Researcher: The target is acyl carrier protein from Lactobacillaceae: MEKLKAIISNYTNKNIDANSNLLIDLGLYSMEIASLAHDVEQAFNIRIQFSDLKHVQTVKDLQNLITNKEGV

The starting design is an 83-residue minibinder: SRKIRILRGQIKALYEIYIALAANFPGQDELYNKAFSIVLSFIGVDKSKKLTTEEKIEQMANLVPELTETIKEIIEAIKKANN

Predicted complex (target, then binder):
Amino acid sequence: MEKLKAIISNYTNKNIDANSNLLIDLGLYSMEIASLAHDVEQAFNIRIQFSDLKHVQTVKDLQNLITNKEGV
Amino acid sequence: SRKIRILRGQIKALYEIYIALAANFPGQDELYNKAFSIVLSFIGVDKSKKLTTEEKIEQMANLVPELTETIKEIIEAIKKANN
Repeated sequence: MEKLKAIISNYTNKNIDANSNLLIDLGLYSMEIASLAHDVEQAFNIRIQFSDLKHVQTVKDLQNLITNKEGV
Repeated sequence: SRKIRILRGQIKALYEIYIALAANFPGQDELYNKAFSIVLSFIGVDKSKKLTTEEKIEQMANLVPELTETIKEIIEAIKKANN
């Protein structure tokens, strides 16, 4: 969670909580979401597809995706 | 560089088209995944610390037509699915 928050902080000055909505609360949209996905792939050594992201709304949703992809 | 700025604008425009298609025409997830992977590759090249500016321009310029062709494939798949 804290590692993910650090990455997201590169895209926003707003407070970041698990329940923060990436679009509505943090203002991340368009290419910012794709850029965030790339940074997450690199930081956690995982691969993210469009089908993974289409249901992600919050920081918690993204953390759950990361945890599931790491498999441990 | 002005060339990189132009390429970023081009990929952003194509990505916005892709997002609109994905929001309005579900059922093409393989092609949407392919388009998304091209966008992620573009971002990776753009952010690379190992590539020269010239290498970035060449690789980013190649990815723009790849995304364009994938979007054309998506549109054709949507047309076939609706016929």

How does it sit?

Modeller: All structures and outcomes here are computed predictions, not measurements. The binder uses its first two helices. Its Y18, A22, Y32 and F36 surround target F50, while its K12, Y15, V39 and I43 gather around target M31. Binder D29, N33 and K47 supply polar contacts.

Researcher: What does I11→F + A13→G + K49→P do? Binder I11 grazes target M31; the others have no lasting contact.

Modeller: Predicted affinity is about level, so the starting design remains our baseline. Binder F11 rests on target M31 and binder Y15 hydrogen-bonds to target S30's backbone, but binder Y18 and V39 lose their packing. These changes may cancel out.

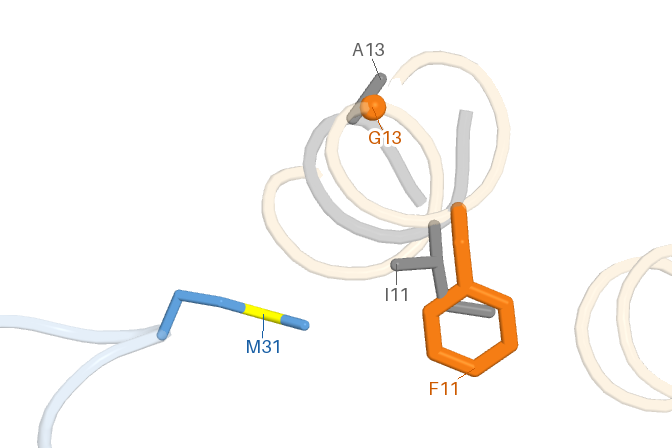
I11→F + A13→G with target M31, showing old side chains in gray, new ones in orange and target residues in blue. Dashes in these pictures mark polar contacts in a single prediction; the text counts only contacts that most of the models share.

Researcher: And A22→R + N33→Q + K47→L? A22 touches target F50. N33 meets target Q49 and hydrogen-bonds to S51 and the F50 and S51 backbone. K47 hydrogen-bonds to target Y11 and S35 and pairs with D39.

Modeller: It ranks far lower, with no reliable placement on the target. Disrupting both polar networks could explain that, though no single replacement can be blamed.

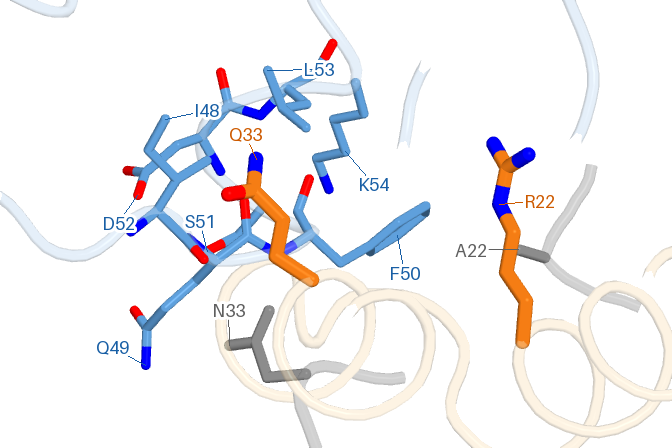
N33→Q + A22→R overlaid on the baseline pose, with target I48 through K54.

Researcher: What about F36→I in helix 2? The ring contacts target A34, I48, Q49, F50 and L53.

Modeller: Predicted affinity falls sharply. Isoleucine reaches only target F50, and binder N33 loses its Q49 packing and a hydrogen bond to S51. The shorter, branched chain probably underfills this hydrophobic hollow.

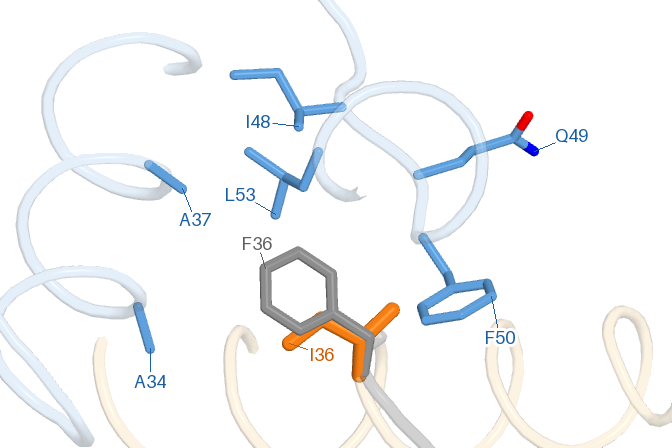
F36→I with target A34, I48, F50 and L53.

Researcher: Y32→L, where the tyrosine lies against target F50?

Modeller: That is predicted to bind worse. Leucine still touches F50, but an aromatic ring may match it better.

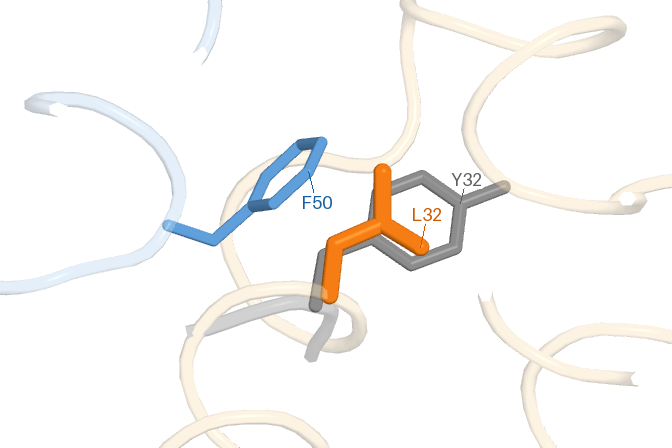
Y32→L beside target F50.

Researcher: In helix 1, K12 leans on target M31. What does K12→V do?

Modeller: The ranking hardly moves, and the baseline stays. Valine also meets M31, suggesting that the lysine's charge matters little.

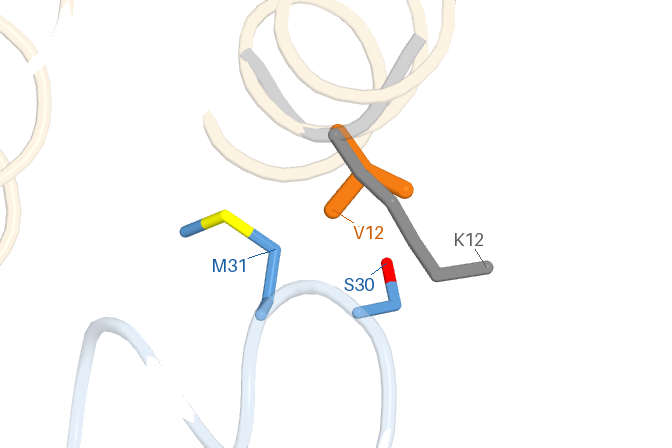
K12→V with target S30 and M31.

Researcher: How about K3→Q + E16→D + E76→A? E16 brushes target S30; the others make no consistent contact.

Modeller: It is predicted to bind better, and all three replacements enter the baseline. Binder D16 hydrogen-bonds to S30 in a target loop, while Q3 and A76 stay off the interface. The shorter acid may position its carboxylate better, but this step doesn't isolate it.

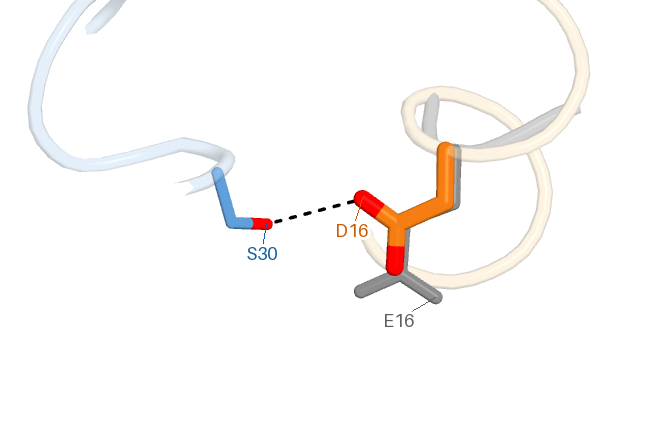
E16→D beside target S30.

Researcher: What about N33→K alone, at the asparagine holding target Q49 through S51?

Modeller: A large predicted loss follows, and the binding pose becomes uncertain. Asparagine's amide both donates and accepts hydrogen bonds; lysine is longer and only donates, so it probably cannot reproduce that fit.

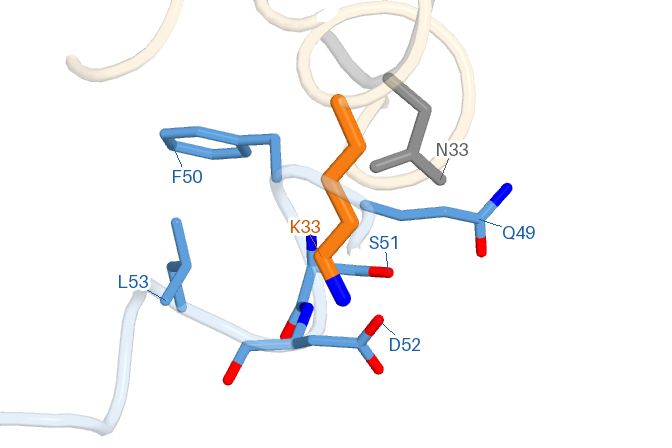
N33→K overlaid on the baseline pose, with target Q49 through L53.

Researcher: And G44→I? This helix 2 glycine just skims target H38.

Modeller: It ranks much lower, and no dependable pose emerges. There may be no room for a bulky side chain so near the target helix.

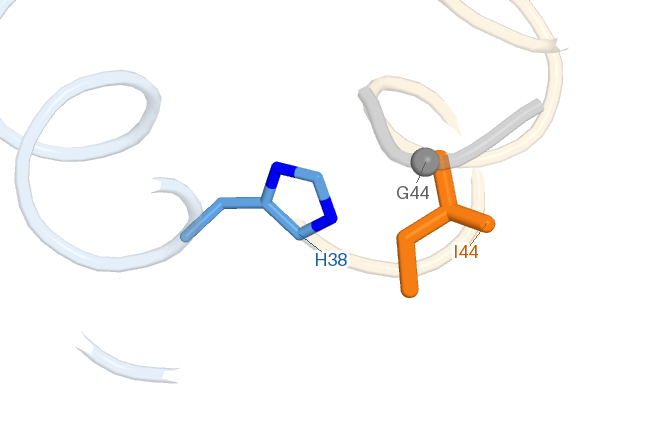
G44→I beside target H38.

Researcher: How does N33→Y fare, again facing target Q49 through S51?

Modeller: Predicted affinity drops steeply, and the placement is unclear. Tyrosine can hydrogen-bond, but its hydroxyl probably reaches too far for a site that suits a short amide.

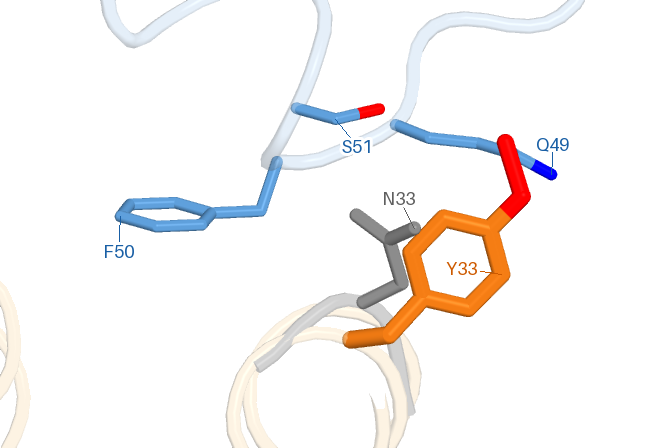
N33→Y with target Q49, F50 and S51.

Researcher: Binder L40 rests against target H38. What happens with L40→Y?

Modeller: The modelled interaction gets much weaker. Tyrosine touches target A37, H38, E41 and I48 and hydrogen-bonds to the I48 backbone. However, binder N33 loses a bond to target S51, K47 its bond to target Y11, and F36 its contact with target I48. The ring seems to make its contacts at its neighbours' expense.

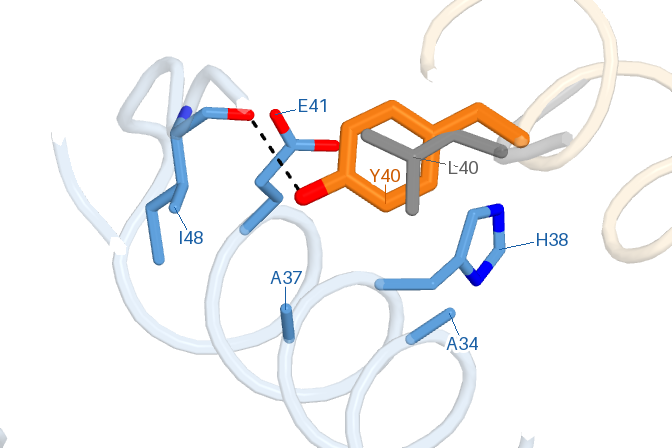
L40→Y with target A37, H38, E41 and I48.

Researcher: And Y18→M, where helix 1 meets target F50?

Modeller: That brings a large predicted gain and joins the baseline. Methionine touches the same F50, so the contacts alone don't explain it. Its flexible chain may settle more snugly against the ring.

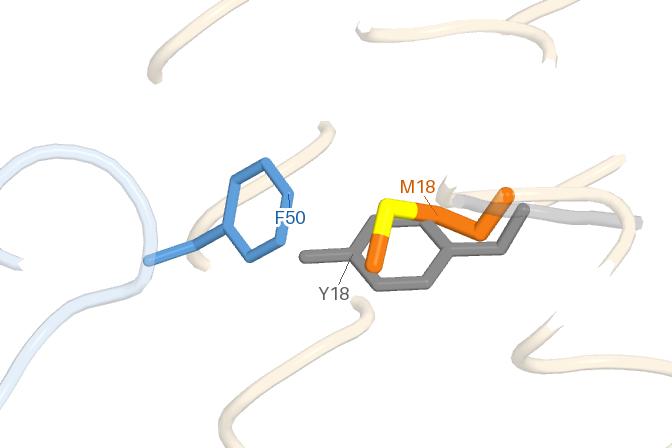
Y18→M beside target F50.

Researcher: What of F36→E, at the ring lodged among target A34, I48, F50 and L53?

Modeller: It is predicted to bind far worse. Like isoleucine, glutamate keeps only F50. It probably leaves the hollow underfilled while bringing charge into nonpolar surroundings.

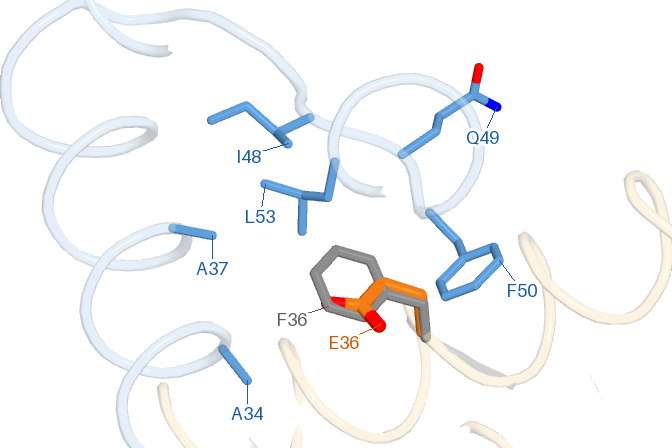
F36→E with target A34, I48, F50 and L53.

Researcher: A22→L, at the alanine touching target F50?

Modeller: Predicted affinity falls a long way. Leucine keeps that contact and binder I19 also reaches F50, but binder I11 loses its packing on target M31, and F36 on target I48. The added bulk may shift the helices.

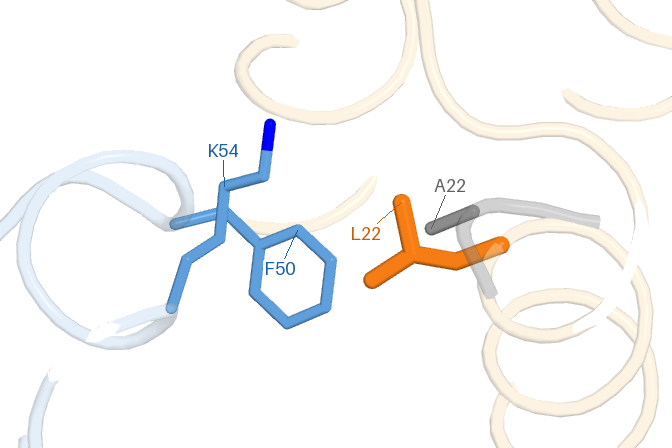
A22→L with target F50 and K54.

Researcher: Consider M18→K + N33→S + L40→I. The old residues meet target F50, the Q49 to S51 stretch, and H38, respectively.

Modeller: This step ranks far lower and lacks a trustworthy pose. Charge beside F50, loss of the amide or altered branching could each contribute.

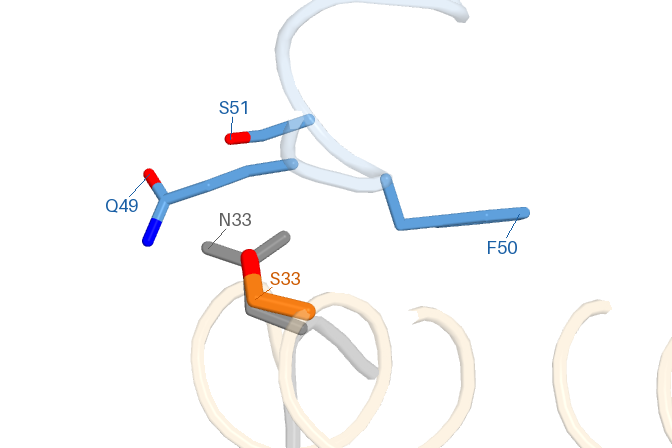
N33→S overlaid on the baseline pose, with target Q49, F50 and S51.

Researcher: And G9→K + A22→S + P65→D? Only A22 has a regular partner, target F50.

Modeller: The modelled interaction weakens. Serine still meets F50, joined by binder I19, while binder I11 slips off target M31. K9 and D65 find no steady partner. Serine's polarity may suit the ring poorly, though the other replacements could contribute.

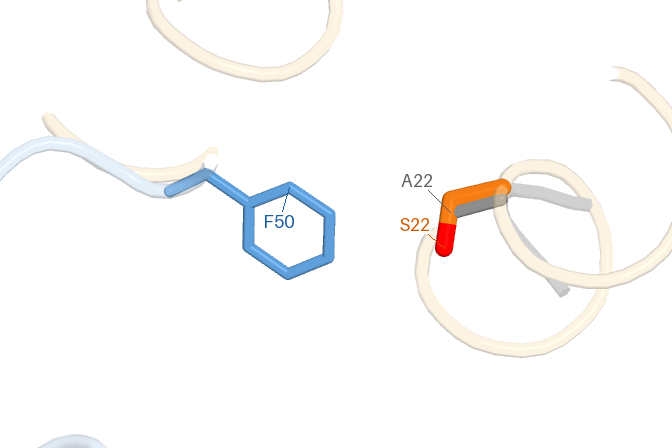
A22→S beside target F50.

Researcher: What about D29→N + F36→K + L40→K? D29 forms a salt bridge with target K54, F36 fills the hollow beside target F50, and L40 touches target H38.

Modeller: The predicted loss is large, with no convincing bound arrangement. Removing the salt bridge and putting charges at packing positions are plausible causes that can't be separated here.

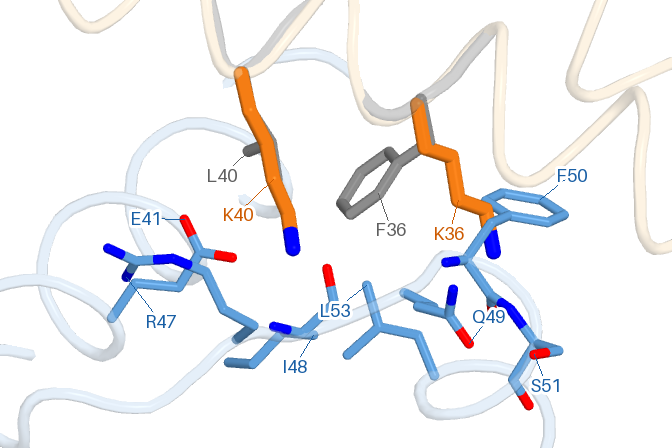
F36→K + L40→K overlaid on the baseline pose, with target E41, I48, F50 and L53.

Researcher: Q28→F, in a binder loop without lasting target contact?

Modeller: Predicted binding is essentially unchanged, so it isn't kept. Phenylalanine also finds no partner, probably being too far away.

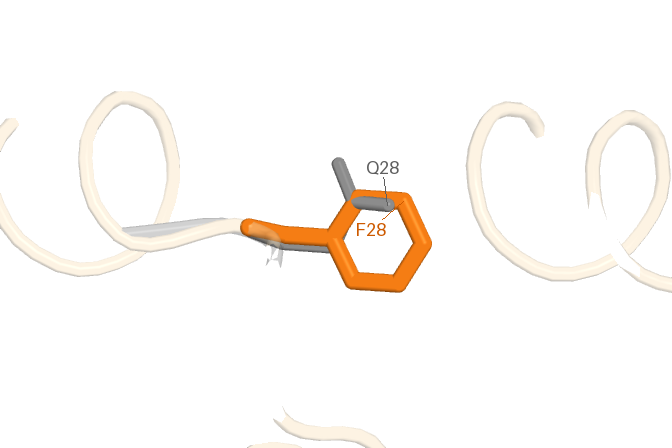
Q28→F, with no target residue near enough to draw.

Researcher: And G9→K + K12→A + N24→R? Of these, only K12 engages the target, at M31.

Modeller: It ranks about the same, and the baseline stands. A12 only grazes M31, K9 and N24's replacement stay unengaged, and binder I19 picks up target S30. Again, the lysine at 12 looks dispensable.

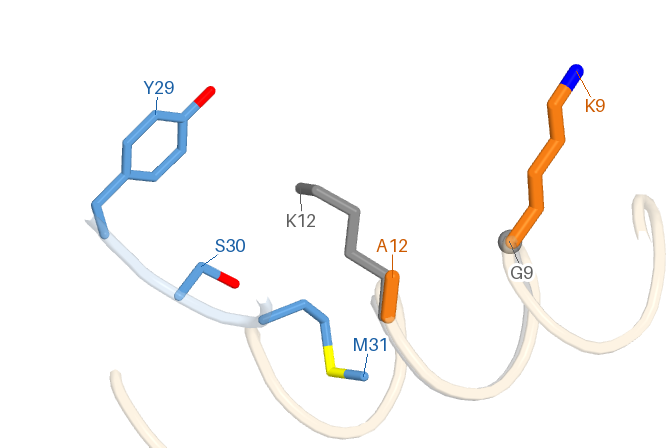
K12→A + G9→K with target Y29, S30 and M31.

Researcher: Which design comes out best overall?

Modeller: The one carrying K3→Q + E16→D + Y18→M + E76→A, which has a confidently modelled interface and is predicted to bind far better than the start: SRQIRILRGQIKALYDIMIALAANFPGQDELYNKAFSIVLSFIGVDKSKKLTTEEKIEQMANLVPELTETIKEIIAAIKKANN

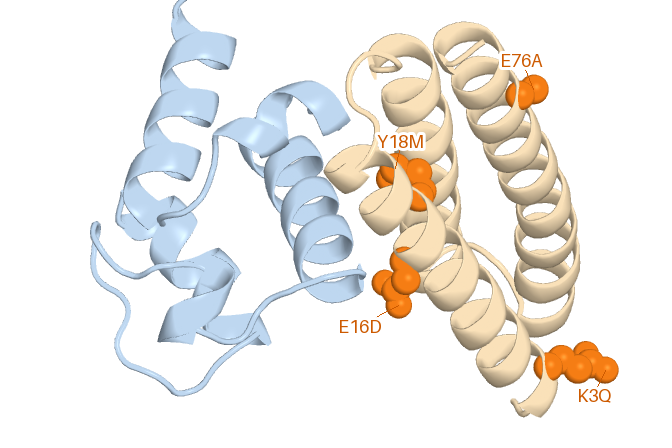
The final complex, with the target pale blue, the binder pale orange and side chains that differ from the start as orange spheres.

Researcher: So what does this target want from a binder?

Modeller: The predictions favor closely fitted nonpolar packing around target F50: phenylalanine at binder position 36, methionine over tyrosine at 18, tyrosine over leucine at 32, and a small alanine at 22. Beside target H38, they favor leucine at 40 and glycine at 44. Binder Y15, V39 and I43 cover target M31, though their roles are untested, while nearby position 12 tolerates change.

Among polar contacts, they strongly favor asparagine at 33 against the target backbone, and possibly aspartate at 16 beside target S30. The best design also pairs binder D29 with target K54 and binder K47 with target D39, though neither is tested alone. The predictions argue against extra bulk at 22, 40 or 44, long side chains at 33, and giving up the ring at 36. New contacts can come with lower predicted affinity when existing ones are lost.